Mutational analysis of a minibinder designed against a YraN family protein

The target was a YraN family protein from Oscillospiraceae, possibly a single domain of the full protein. Its site combined a short strand-and-loop segment with one face of a nearby helix. All structures and binding effects described here were predicted by computation, and none was measured.

Target sequence: MRKGKVPNNSSGVVGELVAAKELQAHGFEILCRNYHTRFGEIDIIVKDSLYIIFVEVKTRETGSLSHPFEAITSAKQKKIILAAQDYLQNNPSNLQPRFDAIAVITEKGKVESVTHLENAFMA

Starting binder, 70 residues: ELKVPREFLRKLLQAMGSLNPAERIEFWNDMNPDYREYGDAVIELLDRGPVDVNSEAGLEALIAVVRARQ

The two are predicted to dock like this:
């Protein structure tokens, strides 16, 4: 049996691709993917007419019943905020900053759901 | 001499200092691997006792730990 069912990369990379596609399909402009800073990485940065949006993507494989999604931890929020400040220092914008989350649920590599939570946390 | 800006160290100290010990480990594990040694320095400093993470004295204490570890 060949390895065709094994994801090419980690499930997080697949989830980020799915999330980016979902954002584009809903009219957001992708500004950057995998923005790296000394503090860490922002998964996706997008904008619309009002907001510049820093998106955290959470991917979970389910092999059984559904789980509630865990909140973004205080540690992760602090990292995202620092990385967003770095982005805005290098890429000034007059749009209102917003922090969103996208939850991607997969089962055996197949996307089961994509949920976009606007304003997942505040700076 | 420092290999990172003072402002990077200031922001790191303030962010990690606002977290409890378990959250600091989570932050450390999630941060850019190339810069984790500075997270190690923050943890070492805070293990010594209370630090005013918003003060210049706190920042200078962190810088001293960083320099000692280089």
């Amino acid at each position: 049996m060949r390895k065709g069912k094994v994801p090419n990369n980690s499930s997080g990379v697949v989830g980020e691709l799915v999330a980016a596609k979902e954002l584009q399909a809903h009219g957001f402009e992708i500004l950057c993917r995998n923005y790296h800073t000394r503090f860490g990485e922002i998964d996706i940065i997008v904008k619309d007419s009002l907001y510049i949006i820093f998106v955290e993507v959470k991917t979970r494989e389910t092999g059984s019943l559904s789980h509630p999604f865990e909140a973004i931890t205080s540690a992760k929020q602090k990292k995202i905020i620092l990385a967003a400040q770095d982005y805005l220092q290098n890429n000034p914008s007059n749009l209102q900053p917003r922090f969103d989350a996208i939850a991607v649920i997969t089962e055996k590599g197949k996307v089961e759901s994509v949920t976009h939570l606007e304003n997942a946390f505040m700076a | 001499e420092l290999k990172v800006p003072r402002e990077f160290l200031r922001k790191l100290l303030q962010a990690m200092g606002s977290l409890n010990p378990a959250e600091r480990i989570e932050f450390w594990n999630d941060m850019n691997p190339d810069y984790r040694e500075y997270g190690d320095a923050v943890i070492e400093l805070l293990d010594r006792g209370p630090v005013d993470v918003n003060s210049e004295a706190g920042l200078e204490a962190l810088i001293a730990v960083v320099r000692a570890r280089q």

In the starting model, binder Phe8, Lys11, Leu12, Asn32 and Tyr35 gathered around the target loop carrying Arg38 and Phe39. Binder Ser18, Leu19, Glu26, Phe27 and Asp30 met target Thr73 and the helix that follows it. Each variant was built on the best design so far, called the reference, and compared with it. All mutations were in the binder.

The first variant carried N32L, and the modelled interface deteriorated sharply. Asn32, in a binder loop, had hydrogen-bonded to the backbone of target Thr37 and rested against Arg38. With leucine, the binder could not be placed reliably. Leucine is similar in size but has no polar group, which suggested that this position needed a side chain able to hydrogen-bond.

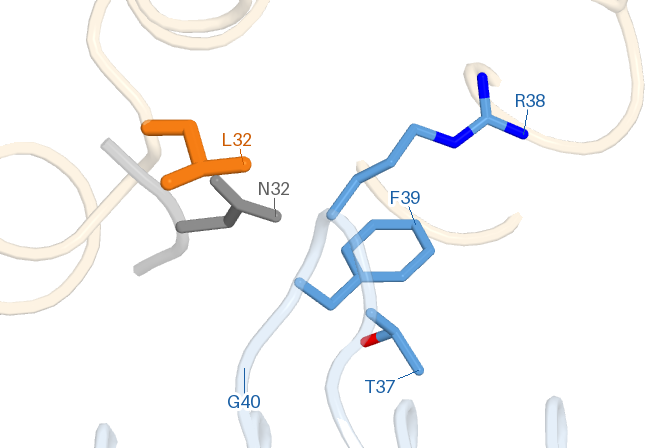
N32L near target Thr37, Arg38 and Phe39, with the old side chain in gray, the new one in orange and target residues in blue. Throughout, dashed lines are the polar contacts of just the one model drawn; the text goes by what most predictions agree on, which may be fewer bonds.

L19M also caused a large deterioration. Binder Leu19 had reached from a loop to target Ser74 and Ala75, at the start of the helix, whereas the methionine variant had no dependable binding geometry. Both side chains are hydrophobic, so the compact, branched shape of leucine may have mattered against these small residues.

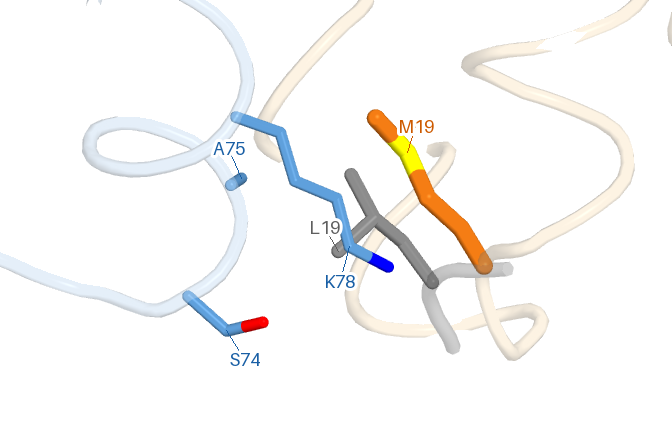
L19M beside target Ser74, Ala75 and Lys78.

With K11I+Y35L, the modelled interface deteriorated severely. Lys11, in the binder's first helix, had lain against target Phe39 and Leu82, and the loop residue Tyr35 against target Arg38. The new complex was too uncertain for contacts to be assigned. Removing an aromatic ring from beside arginine could have been costly, but the two mutations could not be separated.

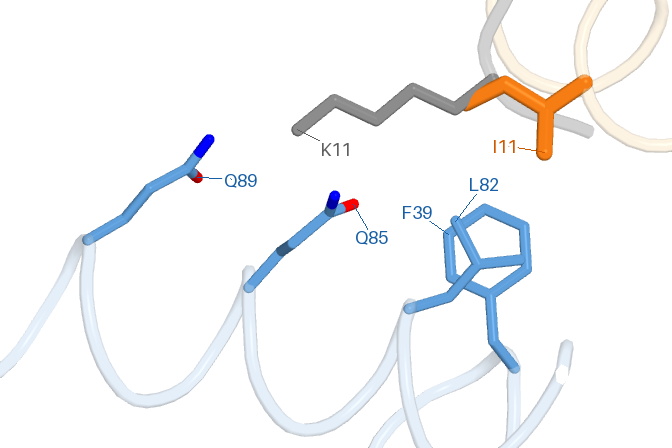
K11I with target Phe39, Leu82, Gln85 and Gln89.

N54D improved the modelled interface and became part of the reference. Neither asparagine nor aspartate at this loop position made a persistent contact with the target. Elsewhere, binder Asn32 gained a main-chain hydrogen bond to the backbone of target Phe39. The added negative charge might have suited a site rich in lysine and arginine, but any such effect was indirect.

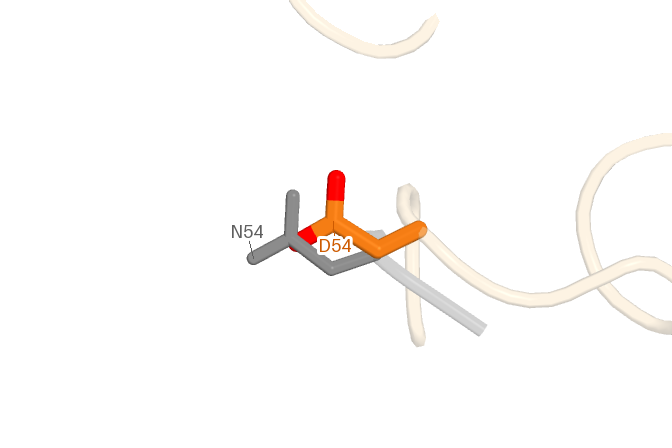
N54D, with no target residue near enough to be shown.

A large deterioration followed P5G+F8L, and no trustworthy complex was obtained. In the reference, the binder loop residue Pro5 touched target Arg38, while Phe8 in the first helix lay against both Arg38 and Phe39. The pair of mutations loosened the backbone and removed an aromatic ring in the same region, and either could have contributed.

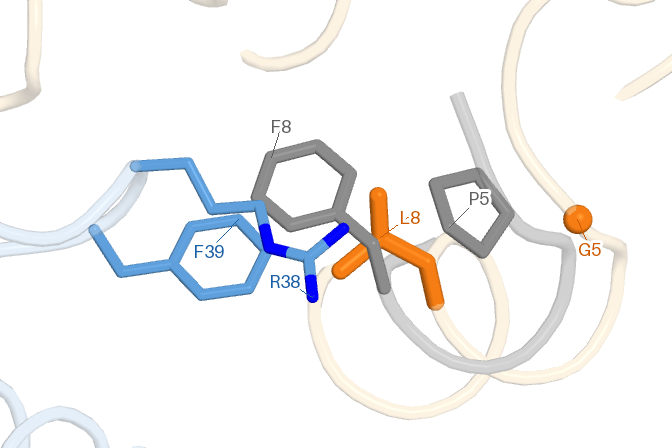
P5G+F8L next to target Arg38 and Phe39.

When F8L was tested alone, the modelled interface again deteriorated greatly and the binder's position remained unresolved. The loss of Phe8 was therefore sufficient without P5G. A phenyl ring offers a broad, flat face to arginine and to another aromatic ring, and the smaller leucine probably could not cover target Arg38 and Phe39 in the same way.

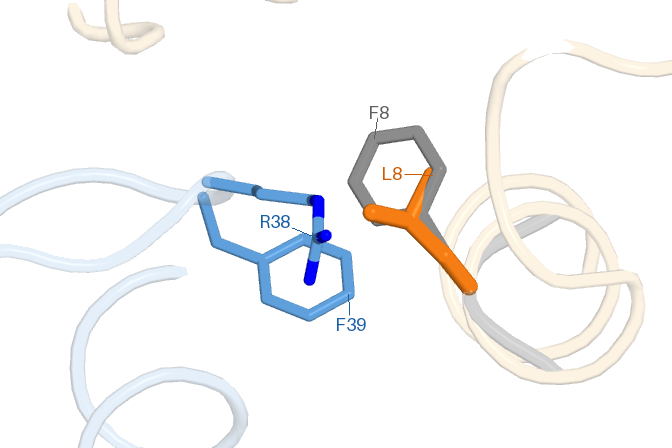
F8L laid onto the earlier design's pose, beside target Arg38 and Phe39.

The modelled interface deteriorated markedly with L12M. Methionine at this position in the first helix still touched target Phe39, as leucine had, although binder Asn32 lost its backbone hydrogen bond to that residue. These differences hardly explained so large an effect. A more flexible side chain may have supported the target's ring less well.

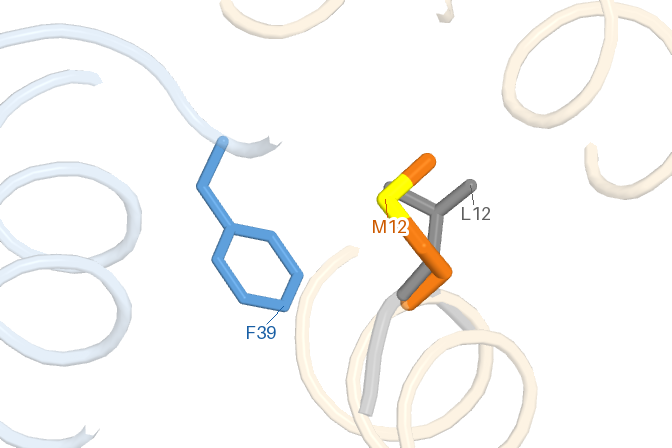
L12M against target Phe39.

W28R, in the binder's second helix, produced an improvement and was carried forward alongside N54D. Neither tryptophan nor arginine engaged the target consistently, so the contacts did not account for the gain. The backbone hydrogen bond between binder Asn32 and target Phe39 disappeared here too, which indicated that a better design did not depend on it.

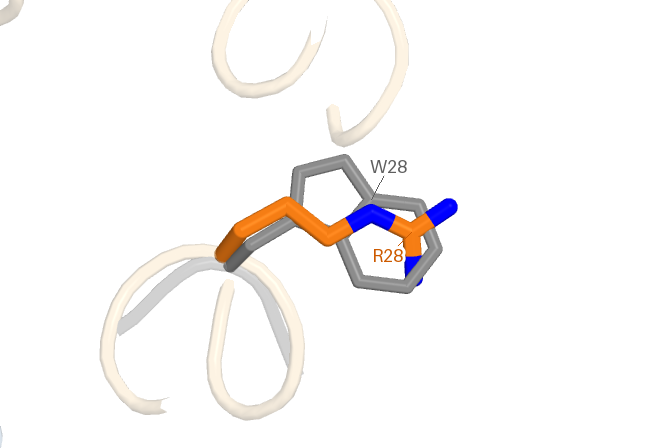
W28R, with no target residue within drawing range.

K11D left the modelled interface essentially unchanged and was not retained. Aspartate lay against target Phe39 and Leu82 just as lysine had. Because a shorter side chain of opposite charge was tolerated, the positive charge at binder position 11 appeared to contribute little beside these hydrophobic residues.

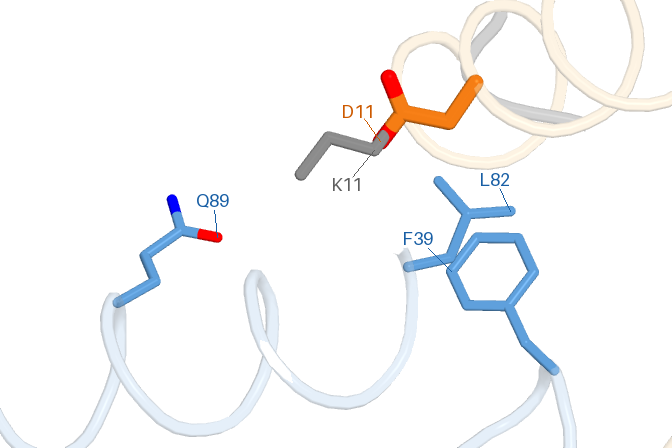
K11D near target Phe39, Leu82 and Gln89.

For F27Y, the result was a steep deterioration. Phe27, in the binder's second helix, had nestled among target Ala75, Lys78, Lys79 and Leu82. Tyrosine stayed against the alanine and the lysines but lost Leu82. The methyl groups and lysine carbon chains form a largely nonpolar surface, where an added hydroxyl was probably difficult to accommodate.

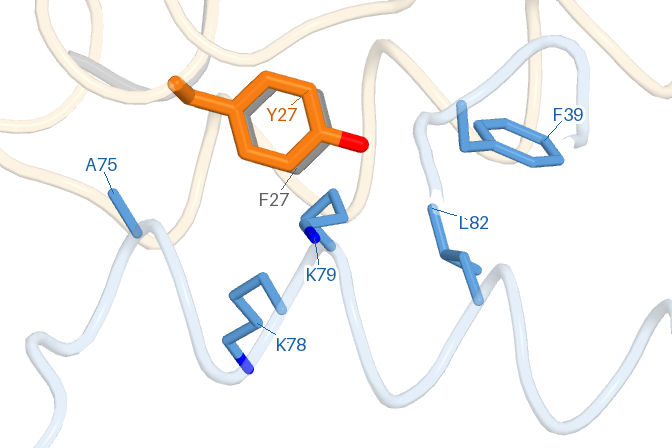
F27Y among target Ala75, Lys78, Lys79 and Leu82, with Phe39 also shown.

The double mutation M31Y+N32S made the modelled interface deteriorate badly. Binder Met31 had only grazed target Arg38 and Phe39, while its loop neighbour Asn32 bonded to the Thr37 backbone and leaned on Arg38. No credible arrangement emerged for the variant. Tyrosine may have been too bulky or serine too short, and this comparison could not distinguish the two.

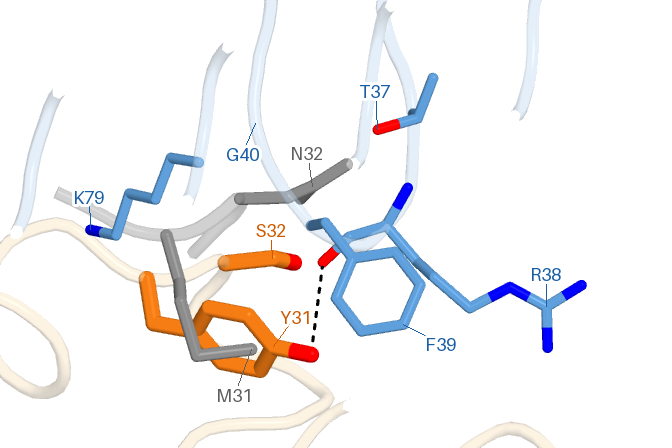
M31Y+N32S beside target Thr37, Arg38, Phe39 and Gly40.

N32W led to a large deterioration as well. Tryptophan preserved the hydrogen bond to the target Thr37 backbone, formed another to His36, and spread over His36, Arg38, Gly40 and Glu41. Binder Asp30 also gained packing and a backbone hydrogen bond with target Lys79. The contacts thus gave no explanation for the decline, although the large ring may have strained the fit between the loops. A wider footprint did not by itself make a better design.

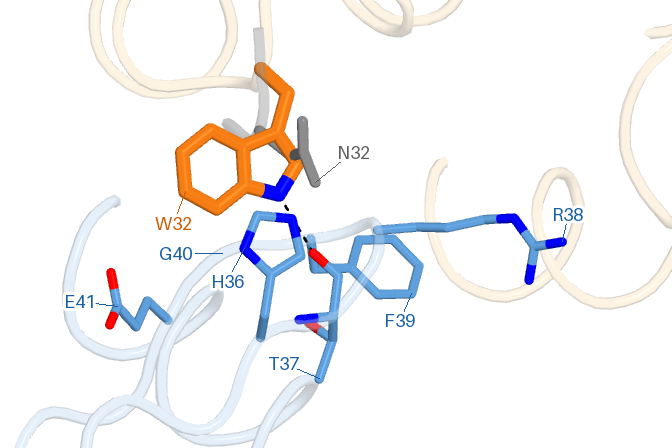
N32W alongside target His36, Thr37, Arg38, Gly40 and Glu41.

With E23P, the modelled interface deteriorated drastically and the binder had no well-defined placement. Glu23 had only brushed target Ser74 and Ala75, so the lost contact was an unlikely cause. Proline lacks a backbone NH and restricts the chain, and it may have distorted the binder's second helix, which presented Glu26, Phe27 and Asp30 to the target.

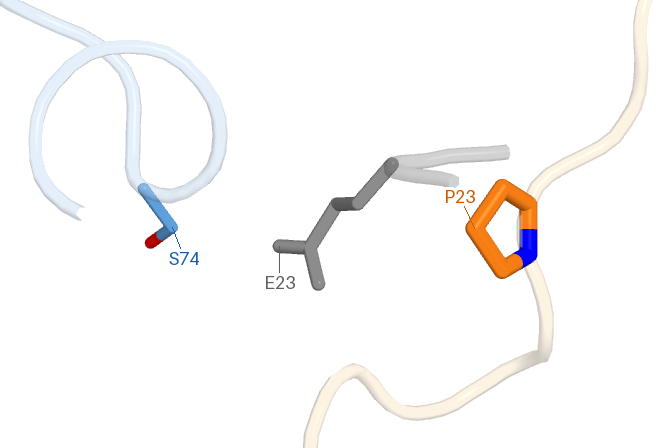
E23P superimposed on the earlier design's pose, near target Ser74.

V66I made no appreciable difference, and the reference was kept. The position lay in the binder's fourth helix, where neither valine nor isoleucine had lasting contact with the target. A neutral result was consistent with a conservative hydrophobic exchange away from the site.

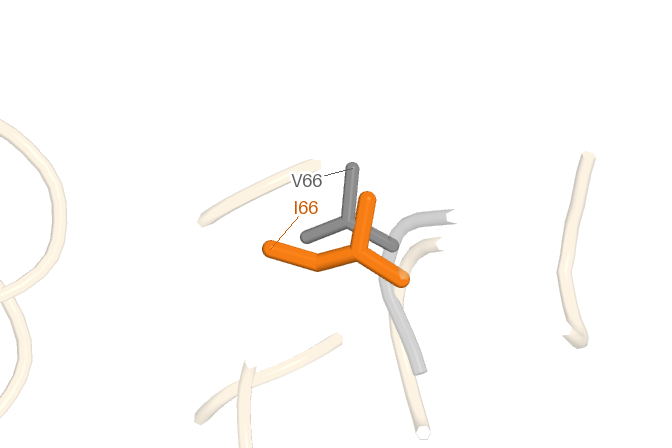
V66I, with no target residue close enough to appear.

P5S+N32D improved the modelled interface, and both mutations joined N54D and W28R in the reference. Ser5 gave up the contact that proline had made with target Arg38. Asp32 no longer bonded to the target Thr37 backbone, but it hydrogen-bonded to His36, packed against His36 and Arg38, and formed a backbone-to-backbone hydrogen bond with Arg38. Binder Lys11 lost its contact with target Phe39. A short carboxylate plausibly suited the neighbouring histidine and arginine, although neither mutation was tested alone and the gain belonged to the pair.

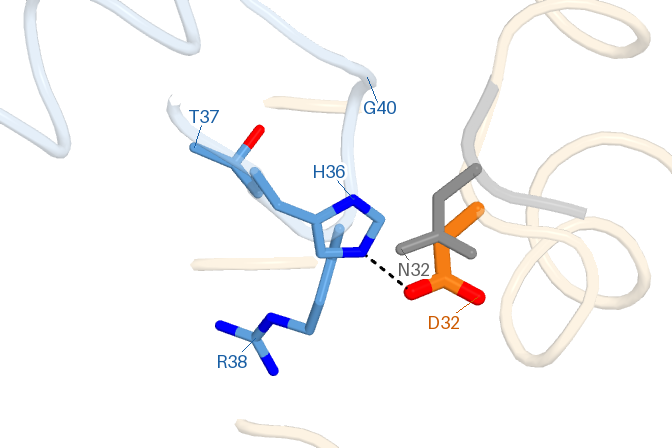
N32D with target His36, Thr37, Arg38 and Gly40.

After D32Q, the modelled interface deteriorated. Glutamine kept the backbone hydrogen bond and the packing with target Arg38, but lost the hydrogen bond and packing with His36. Binder Asp30 also lost its salt bridge to target Lys76. Aspartate was therefore preferred to glutamine in this setting, probably because its shorter reach or its charge better matched His36 and the basic surroundings.

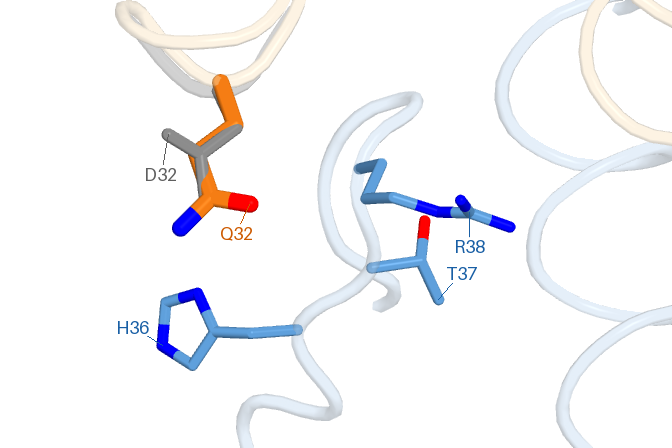
D32Q near target His36, Thr37 and Arg38.

K11G+E26G brought a severe deterioration, with no reliable model of the complex. Binder Lys11 had touched target Leu82, and Glu26 had hydrogen-bonded to target Thr73 while lying against Thr73 and Ala75. Glycine removed both side chains and could also have destabilized both binder helices. The earlier tolerance of K11D pointed tentatively to Glu26, but aspartate and glycine are too different for that to settle the cause.

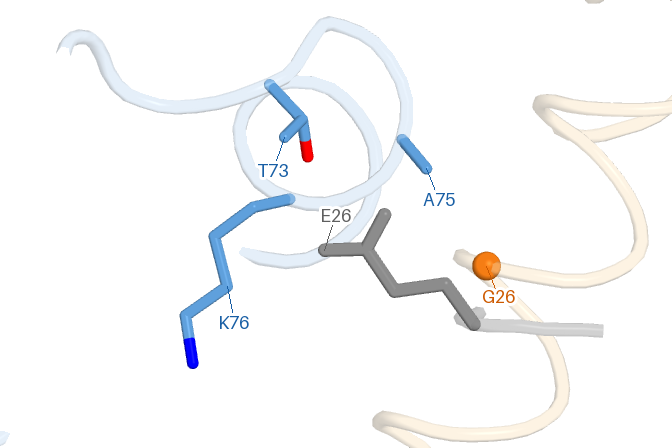
E26G beside target Thr73, Ala75 and Lys76.

The modelled interface deteriorated heavily with L19Q. The packing of binder Leu19 against target Ser74 and Ala75 gave way to an uncertain binding arrangement. Glutamine is polar and methionine is not, yet both fared poorly here. Both are longer than leucine and lack its nonpolar fork, which supported the inference that shape mattered at this position.

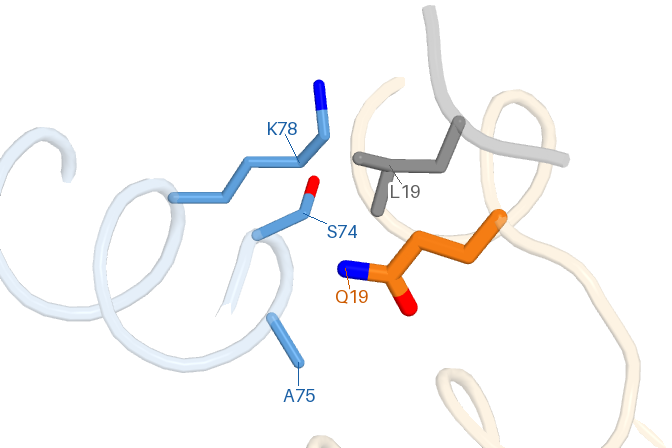
L19Q near target Ser74, Ala75 and Lys78.

A64R left the modelled interface about the same and was not adopted. Neither alanine nor arginine at this position in the binder's fourth helix interacted steadily with the target. The added length and charge were presumably tolerated because they lay outside the contact surface.

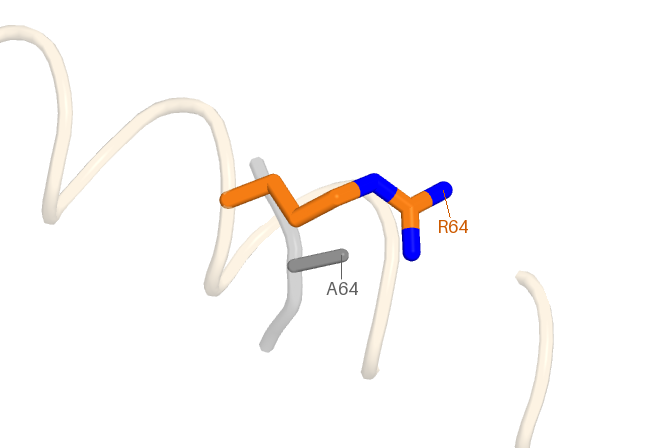
A64R, with no target residue near enough to be drawn.

The best design overall was thus the one carrying P5S+W28R+N32D+N54D. Its modelled interface was greatly improved over the start and was predicted with confidence. Of the mutated residues, only Asp32 made steady contact with the target.

Final binder: ELKVSREFLRKLLQAMGSLNPAERIEFRNDMDPDYREYGDAVIELLDRGPVDVDSEAGLEALIAVVRARQ

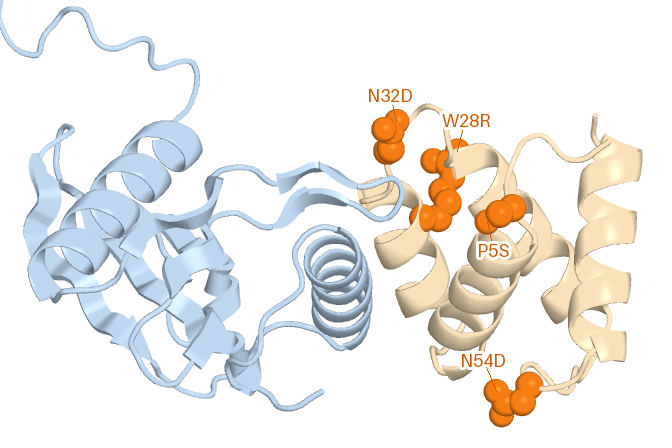
The final complex, with the target in pale blue, the binder in pale orange and the side chains that differ from the start as orange spheres.

Taken together, the predictions favored a binder that held both the target's Arg38–Phe39 loop and its neighbouring helix with closely fitted nonpolar side chains. At the loop, they favored an aromatic ring at binder position 8 and leucine at position 12, with Met31 against target Phe39 and Tyr35 against target Arg38 in the final model. At the helix, they favored leucine at position 19 against target Ser74 and Ala75, and phenylalanine at position 27 among Ala75, Lys78, Lys79 and Leu82. Binder Lys11 and Ala15 also touched Leu82, though position 11 had tolerated a reversal of charge.

The favored polar contacts came from acidic binder residues. Asp32 bonded to target His36 and, through its backbone, to Arg38. Glu26 bonded to target Thr73, and Asp30 formed salt bridges with target Lys76 and Lys79, although neither of those two binder residues was mutated alone. The predictions disfavored leucine at binder position 8, methionine at 12, methionine or glutamine at 19, proline at 23, tyrosine at 27, and leucine, tryptophan or glutamine at 32. Even conservative changes to the nonpolar contacts were costly, whereas positions off the interface were more permissive and, at 28 and 54, offered predicted gains.